# Interface variants of a minibinder against an isochorismatase-like protein

The target was a bacterial isochorismatase-like domain-containing protein.

Target sequence: MPNEILNIYKAYHRETYVGKNPALLVIDLYNLAYEGGAYPVHELVEDYPSSCGIHAWNALKPTQELIQEVREQGIAVIYSTRTQVKVNSTFRKMRNVKEDSFEIKEEVKPKEDDVIIFKERASCFFGTPLVSRLRKMGVDSLIVVGESTSGCVRASVVDAYSYGFHTVVVEECCFDRSELSHKINLFDLHHKYADVMNVNEVIKGLKEIKLKQ

Starting binder sequence: SISWRDALVSDEWLEREFAYMDIIMAALAGMDREFAENLASQRRQAAVVRRYYEARKAFERRRQ

Structure prediction before any mutation:
Amino acid sequence: MPNEILNIYKAYHRETYVGKNPALLVIDLYNLAYEGGAYPVHELVEDYPSSCGIHAWNALKPTQELIQEVREQGIAVIYSTRTQVKVNSTFRKMRNVKEDSFEIKEEVKPKEDDVIIFKERASCFFGTPLVSRLRKMGVDSLIVVGESTSGCVRASVVDAYSYGFHTVVVEECCFDRSELSHKINLFDLHHKYADVMNVNEVIKGLKEIKLKQ
Amino acid sequence: SISWRDALVSDEWLEREFAYMDIIMAALAGMDREFAENLASQRRQAAVVRRYYEARKAFERRRQ
Repeated sequence: MPNEILNIYKAYHRETYVGKNPALLVIDLYNLAYEGGAYPVHELVEDYPSSCGIHAWNALKPTQELIQEVREQGIAVIYSTRTQVKVNSTFRKMRNVKEDSFEIKEEVKPKEDDVIIFKERASCFFGTPLVSRLRKMGVDSLIVVGESTSGCVRASVVDAYSYGFHTVVVEECCFDRSELSHKINLFDLHHKYADVMNVNEVIKGLKEIKLKQ
Repeated sequence: SISWRDALVSDEWLEREFAYMDIIMAALAGMDREFAENLASQRRQAAVVRRYYEARKAFERRRQ
């Protein structure tokens, strides 16, 4: 953004932080997003139109590191994915769906006791028990990773804001098919609904919370 | 990797990403209606960012 445009948003400048009682929300890290391998999306899109290619694969390591830290702190990890079968909807149909397309990627797989939200719409909150589960856990903030930044991540962050959760979006742990879409949506989310933070800032914040407790 | 703050003010980065978006949009436009949601989203994002980029270039030119 040019400095003149950034001055419009000057009043939103603030210190970012990790909330005191967070949960980690891992949005839609299922196999379909990784199809075709770690290649530029413009090389994959004709064969693998749902793949985020290299952006998905590059996000794996920072996401694994964050999940590890979150679990070390005793913080709940909540996953979302989609159901495999819906053909009578007004929403889009997915192409080339296999039996394992909506299984969560092995490298970030849930543990046996993790909550998994099965959703049919973009927001993890729409038509799901997510809000009631978070309230029961005493969670007052969310750390959000996953895909896509412009789709399910954005929709879920807007709903988290509407329900009053302090929300953190982890830049290196979210991705989209377009880096342009990813960065501009992070701009919007940061200035309206959430704190966009780098993964190392989040890990530092988690360790600082533990020290105060 | 480049942060969103640095990416969105870099002409080199933006020009490269516009080129990639044009390729993605062309491929999506050739697909059937089952991808209409993705096409509509990508078209809206590309149009917004492109208009912003063109306005910024025009603004910078007038200041010279």

All structures and binding effects described here were predicted by a model, and experiments might show otherwise.

## Helix 1 and the periphery of helix 3

The starting binder served as the first template, the best design so far. The first design changed A to Q at position 7, where alanine had rested against target K183. Predicted affinity, with the template as reference, was maintained. Q7 formed a hydrogen bond to K183, while binder W4 lost contact with that lysine, so gains and losses may have cancelled. The change was not kept.

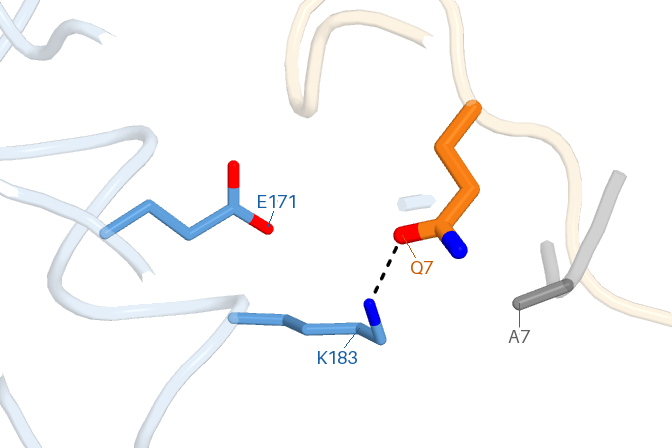
A to Q at position 7, with the old binder overlaid on the new pose, the old side chain gray, the new one orange, and target E171 and K183 blue. Only one of the repeated predictions is pictured each time, with dashes for its possible hydrogen bonds; a bond that most other predictions lack is treated as absent in the text.

The next design changed F to K at position 59 in helix 3, where phenylalanine had no persistent target contact. In terms of predicted binding, this made the binder inferior to the template. No reliable bound pose emerged. The contacts did not explain the loss, although F59 may have supported the binder's own fold.

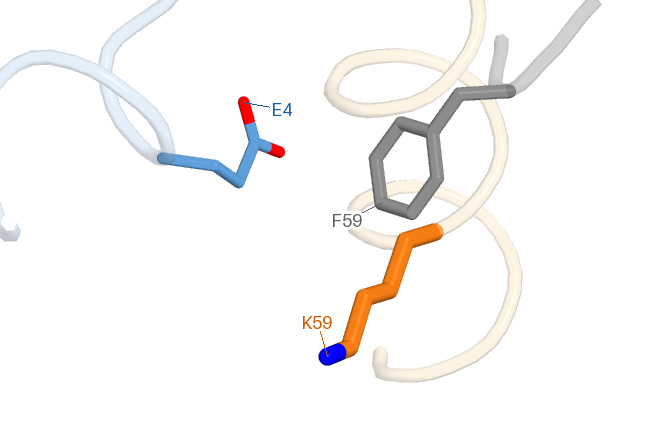
F to K at position 59, overlaid on the template's pose, with target E4.

L to D at position 8 replaced a helix 1 leucine that lay against target K183, I184 and F187. The computed effect was weaker binding, and the binder could not be placed with confidence. Aspartate is short and charged, and was probably costly to bury against this largely nonpolar patch.

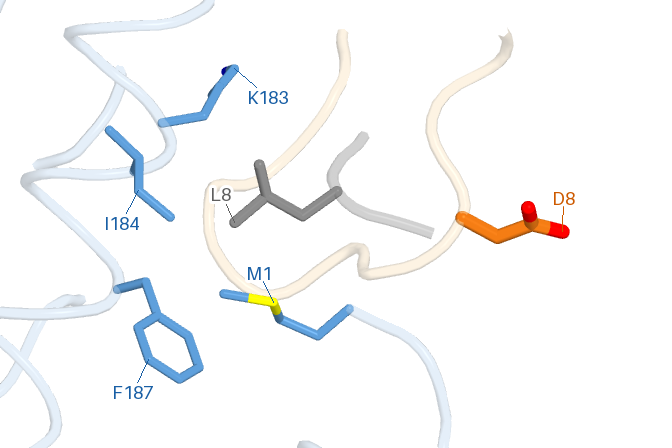
L to D at position 8, overlaid on the template's pose, with target M1, K183, I184 and F187.

V to Y at position 9 was combined with E to T at position 37. V9 in helix 1 had only grazed target P2, and E37 in helix 3 had no lasting target partner. With both changes in place, the binder was predicted to bind far worse, and its pose was uncertain. Tyrosine may have crowded the interface, or β-branched threonine may have destabilized its helix, but the effects were not separated.

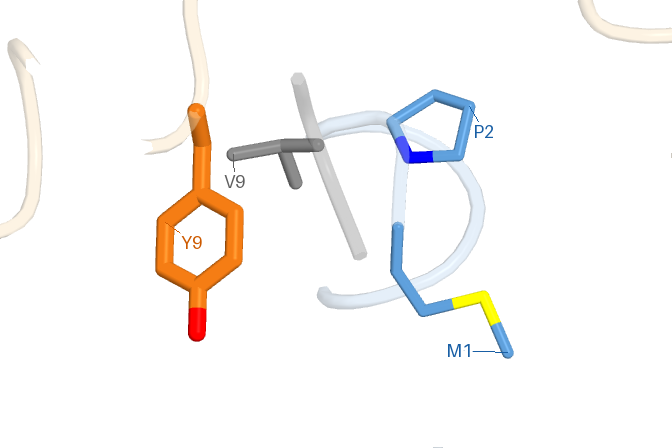
V to Y at position 9, overlaid on the template's pose, with target M1 and P2.

## Helix 2 and the flanking helices

M to F at position 21 altered a helix 2 residue that had touched target S178 and L180. Modelled affinity increased greatly relative to the template, and this design became the new template. F21 lay against L180, binder I24 gained contact with target R177, and binder W13 lost contact with L180. The rigid aromatic ring probably covered the target leucine better than flexible methionine had.

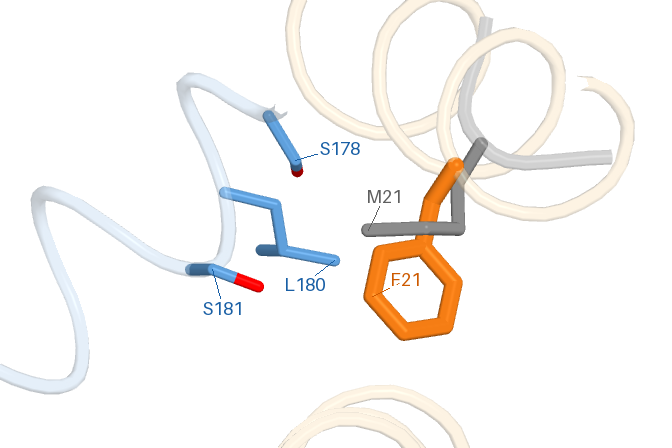
M to F at position 21, with target S178, L180 and S181.

W to P at position 4 was paired with Y to A at position 52. W4 in helix 1 had contacted target Y9, E171, L186, F187, H190, H191 and V196, with a backbone hydrogen bond to E171, while Y52 in helix 3 had brushed target M1. For binding the target, the pair was predicted to be far inferior to the template. No dependable pose was found. Proline lacks both the large ring and a backbone NH, making it the likelier cause, though this design alone could not establish that.

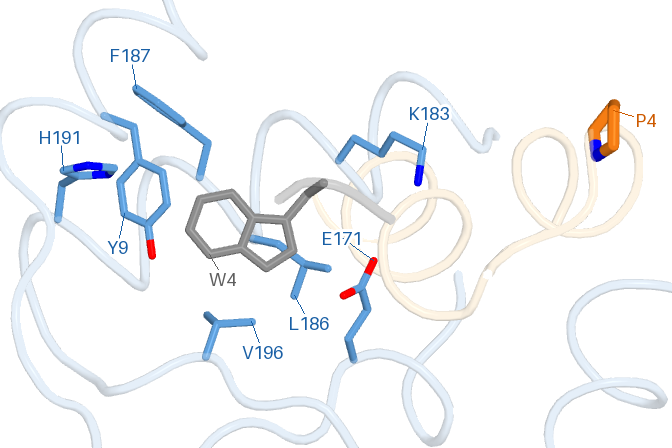
W to P at position 4, overlaid on the template's pose, with target Y9, E171, K183, L186, F187, H191 and V196.

Another design changed I to H at position 23 and Q to S at position 45. I23 in helix 2 had leaned on target H42, and Q45 in helix 3 had touched target I184 and hydrogen-bonded to N185. The expected effect was much weaker binding. H23 and S45 still met H42 and I184, respectively, but the bond to N185 disappeared and the pose shifted, rearranging the contacts of helix 1. Serine was probably too short to reach N185, although the more polar residue at position 23 may also have contributed.

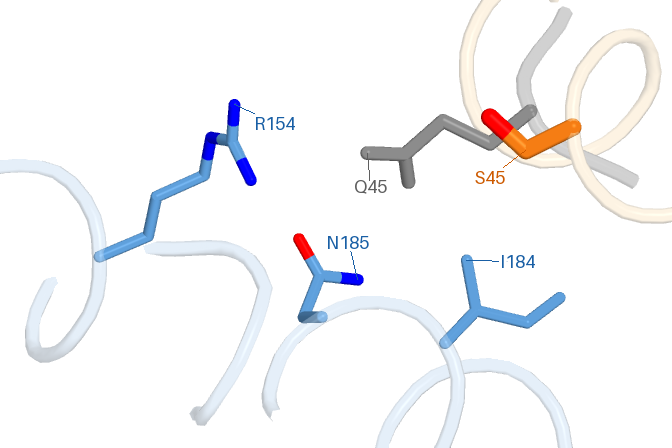
Q to S at position 45, with target R154, I184 and N185.

S to H at position 1 accompanied S to Q at position 41. Neither serine, at the N-terminus or in helix 3, had consistently touched the target. With these changes in place, the binder was predicted to bind better, and it became the template. H1 still had no stable partner, whereas Q41 formed a hydrogen bond to the backbone of target S150. The longer reach of glutamine was a plausible explanation, but neither change was tested alone.

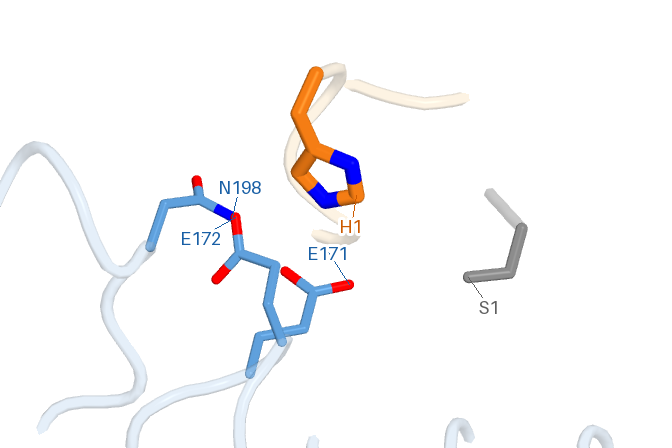
S to H at position 1, with the old binder overlaid on the new pose and target E171, E172 and N198 drawn.

F to L at position 21 replaced the ring that lay against target L180. Computed affinity decreased sharply relative to the template, and no bound pose could be assigned reliably. Since both leucine and methionine fared far worse than phenylalanine, the site appeared to favor a broad aromatic surface over hydrophobicity alone.

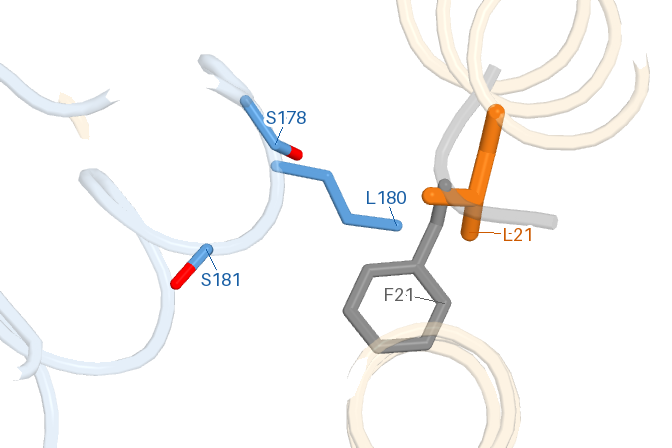
F to L at position 21, with target S178, L180 and S181.

## Helix 3 and the preceding loop

F to D at position 35 altered a helix 3 residue with no sustained target contact in the template. In terms of modelled binding, the design was on par with the template, and it was not carried forward. D35 also found no partner, and binder W4 lost contact with target H191. Position 35 was perhaps exposed enough to accommodate a charge.

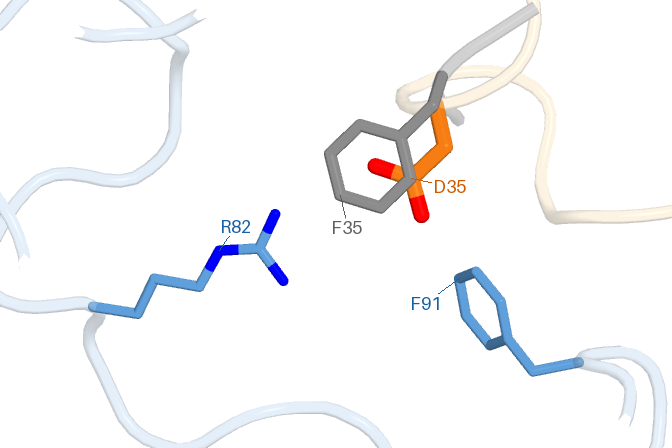
F to D at position 35, with target R82 and F91.

Y to A at position 52 was then made alone, replacing a tyrosine that touched target I5 in this template. The predicted effect was stronger binding, and the design became the template. A52 sat against target P2. Binder H1, A27 and D32 gained contacts with target E171, E46 and T90, respectively, while binder E34 lost a salt bridge to target R82. Removing bulk may have let the binder settle more favorably. The result also pointed to proline as the problem in the earlier pairing.

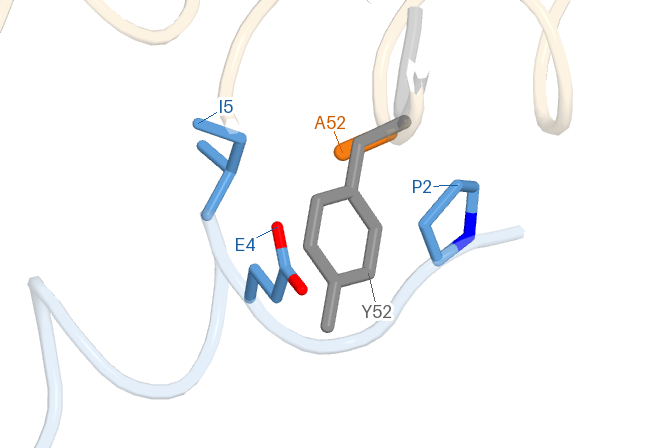
Y to A at position 52, with target P2, E4 and I5.

D to Q at position 32 changed a loop residue that had rested on target T90. With glutamine in place, the binder was expected to bind far worse than the template. Q32 made only glancing contact with target F91. The short, charged aspartate may have fitted better beside T90 or stabilized the start of helix 3.

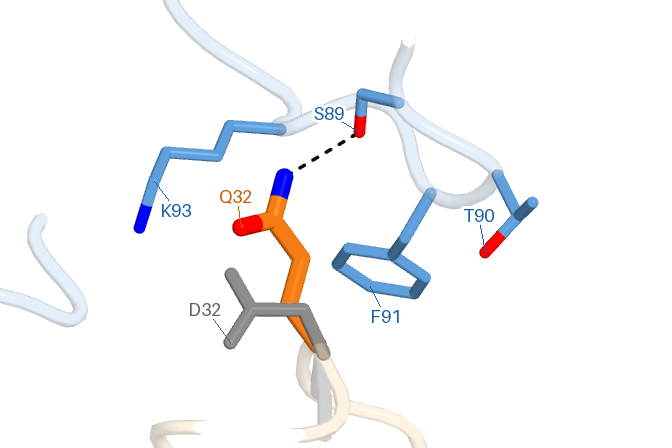
D to Q at position 32, with target S89, T90, F91 and K93.

## The terminal regions of the binder

W to P at position 4 was also made alone. In this template W4 contacted target E171, K183, L186, F187 and H190, and retained its backbone hydrogen bond to E171. Predicted affinity fell steeply against the template, and the binder had no well-defined placement. Proline was thus sufficient for a large loss, probably because it removed extensive packing and disturbed the backbone interaction.

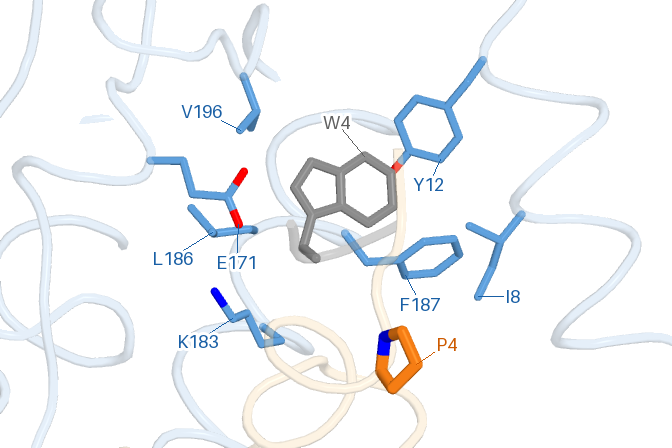
W to P at position 4, overlaid on the template's pose, with target I8, Y12, E171, K183, L186, F187 and V196.

S to N at position 3 replaced a loop serine that lightly touched target E171 and K183. In computed binding, the design was inferior to the template. N3 had no regular partner, binder H1 left target E171 and E172, and binder I2 lost its backbone hydrogen bond to K183. Binder W4 and V49 gained contacts with target V196 and P2, respectively. The larger side chain probably displaced the N-terminal loop at a cost those gains did not repay.

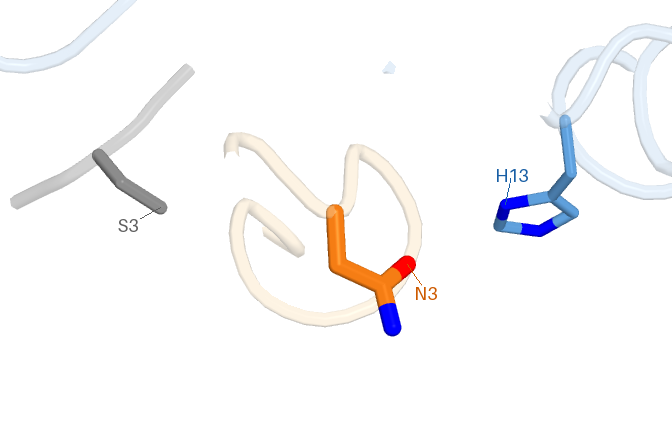
S to N at position 3, with the old binder overlaid on the new pose and target H13 drawn.

H to Y at position 1 was combined with R to L at position 56. H1 had lain against target E171 and E172, while R56 in helix 3 had no persistent target contact. The modelled effect was much weaker binding. Y1 nevertheless kept that packing and added hydrogen bonds to target E171 and K183, and L56 reached target P2 and I5. Elsewhere, binder L8 lost target I184, and binder I24 lost target R177 and S178. Peripheral contacts may have been gained at the expense of central ones, but neither change could be singled out.

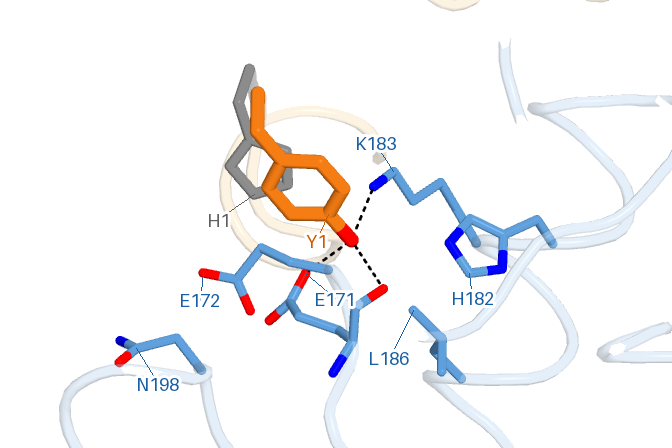
H to Y at position 1, with target E171, E172, H182, K183, L186 and N198.

## The interface as a whole

The best design carried S to H at position 1, M to F at position 21, S to Q at position 41 and Y to A at position 52. It was predicted to bind far better than the starting binder, with a confidently modelled interface.

Final binder sequence: HISWRDALVSDEWLEREFAYFDIIMAALAGMDREFAENLAQQRRQAAVVRRAYEARKAFERRRQ

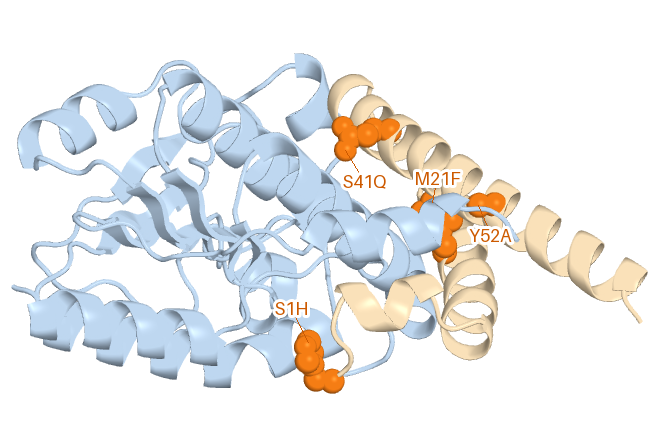
The final complex, with the target pale blue, the binder pale orange and side chains that differ from the start as orange spheres.

The predictions favored hydrophobic coverage of the target helix running from E179 to H190. The binder supplied tryptophan at position 4 against L186, F187 and H190, leucine at position 8 against I184 and F187, and phenylalanine at position 21 against L180. Short side chains were preferred at the edges: serine at position 3, aspartate at 32 and alanine at 52. Binder Y20, I23, I24, A27 and L28 covered the target surface around H42 and V45, while the amides of binder N38, Q42 and Q45 hydrogen-bonded to a patch formed by target S150, S181 and N185, although none of these was varied alone. Binder H1 and Q41 were favored only as a pair, and the hydrogen bond from Q41 was not evident in the final complex.

Binder position 7 tolerated glutamine and position 35 tolerated aspartate. The predictions disfavored proline at position 4, a negative charge at 8, leucine or methionine at 21, larger amides at 3 and 32, tyrosine at 52 and lysine at 59. They also disfavored the paired changes at 9 and 37, at 23 and 45, and at 1 and 56, where added hydrogen bonds came with lost packing elsewhere.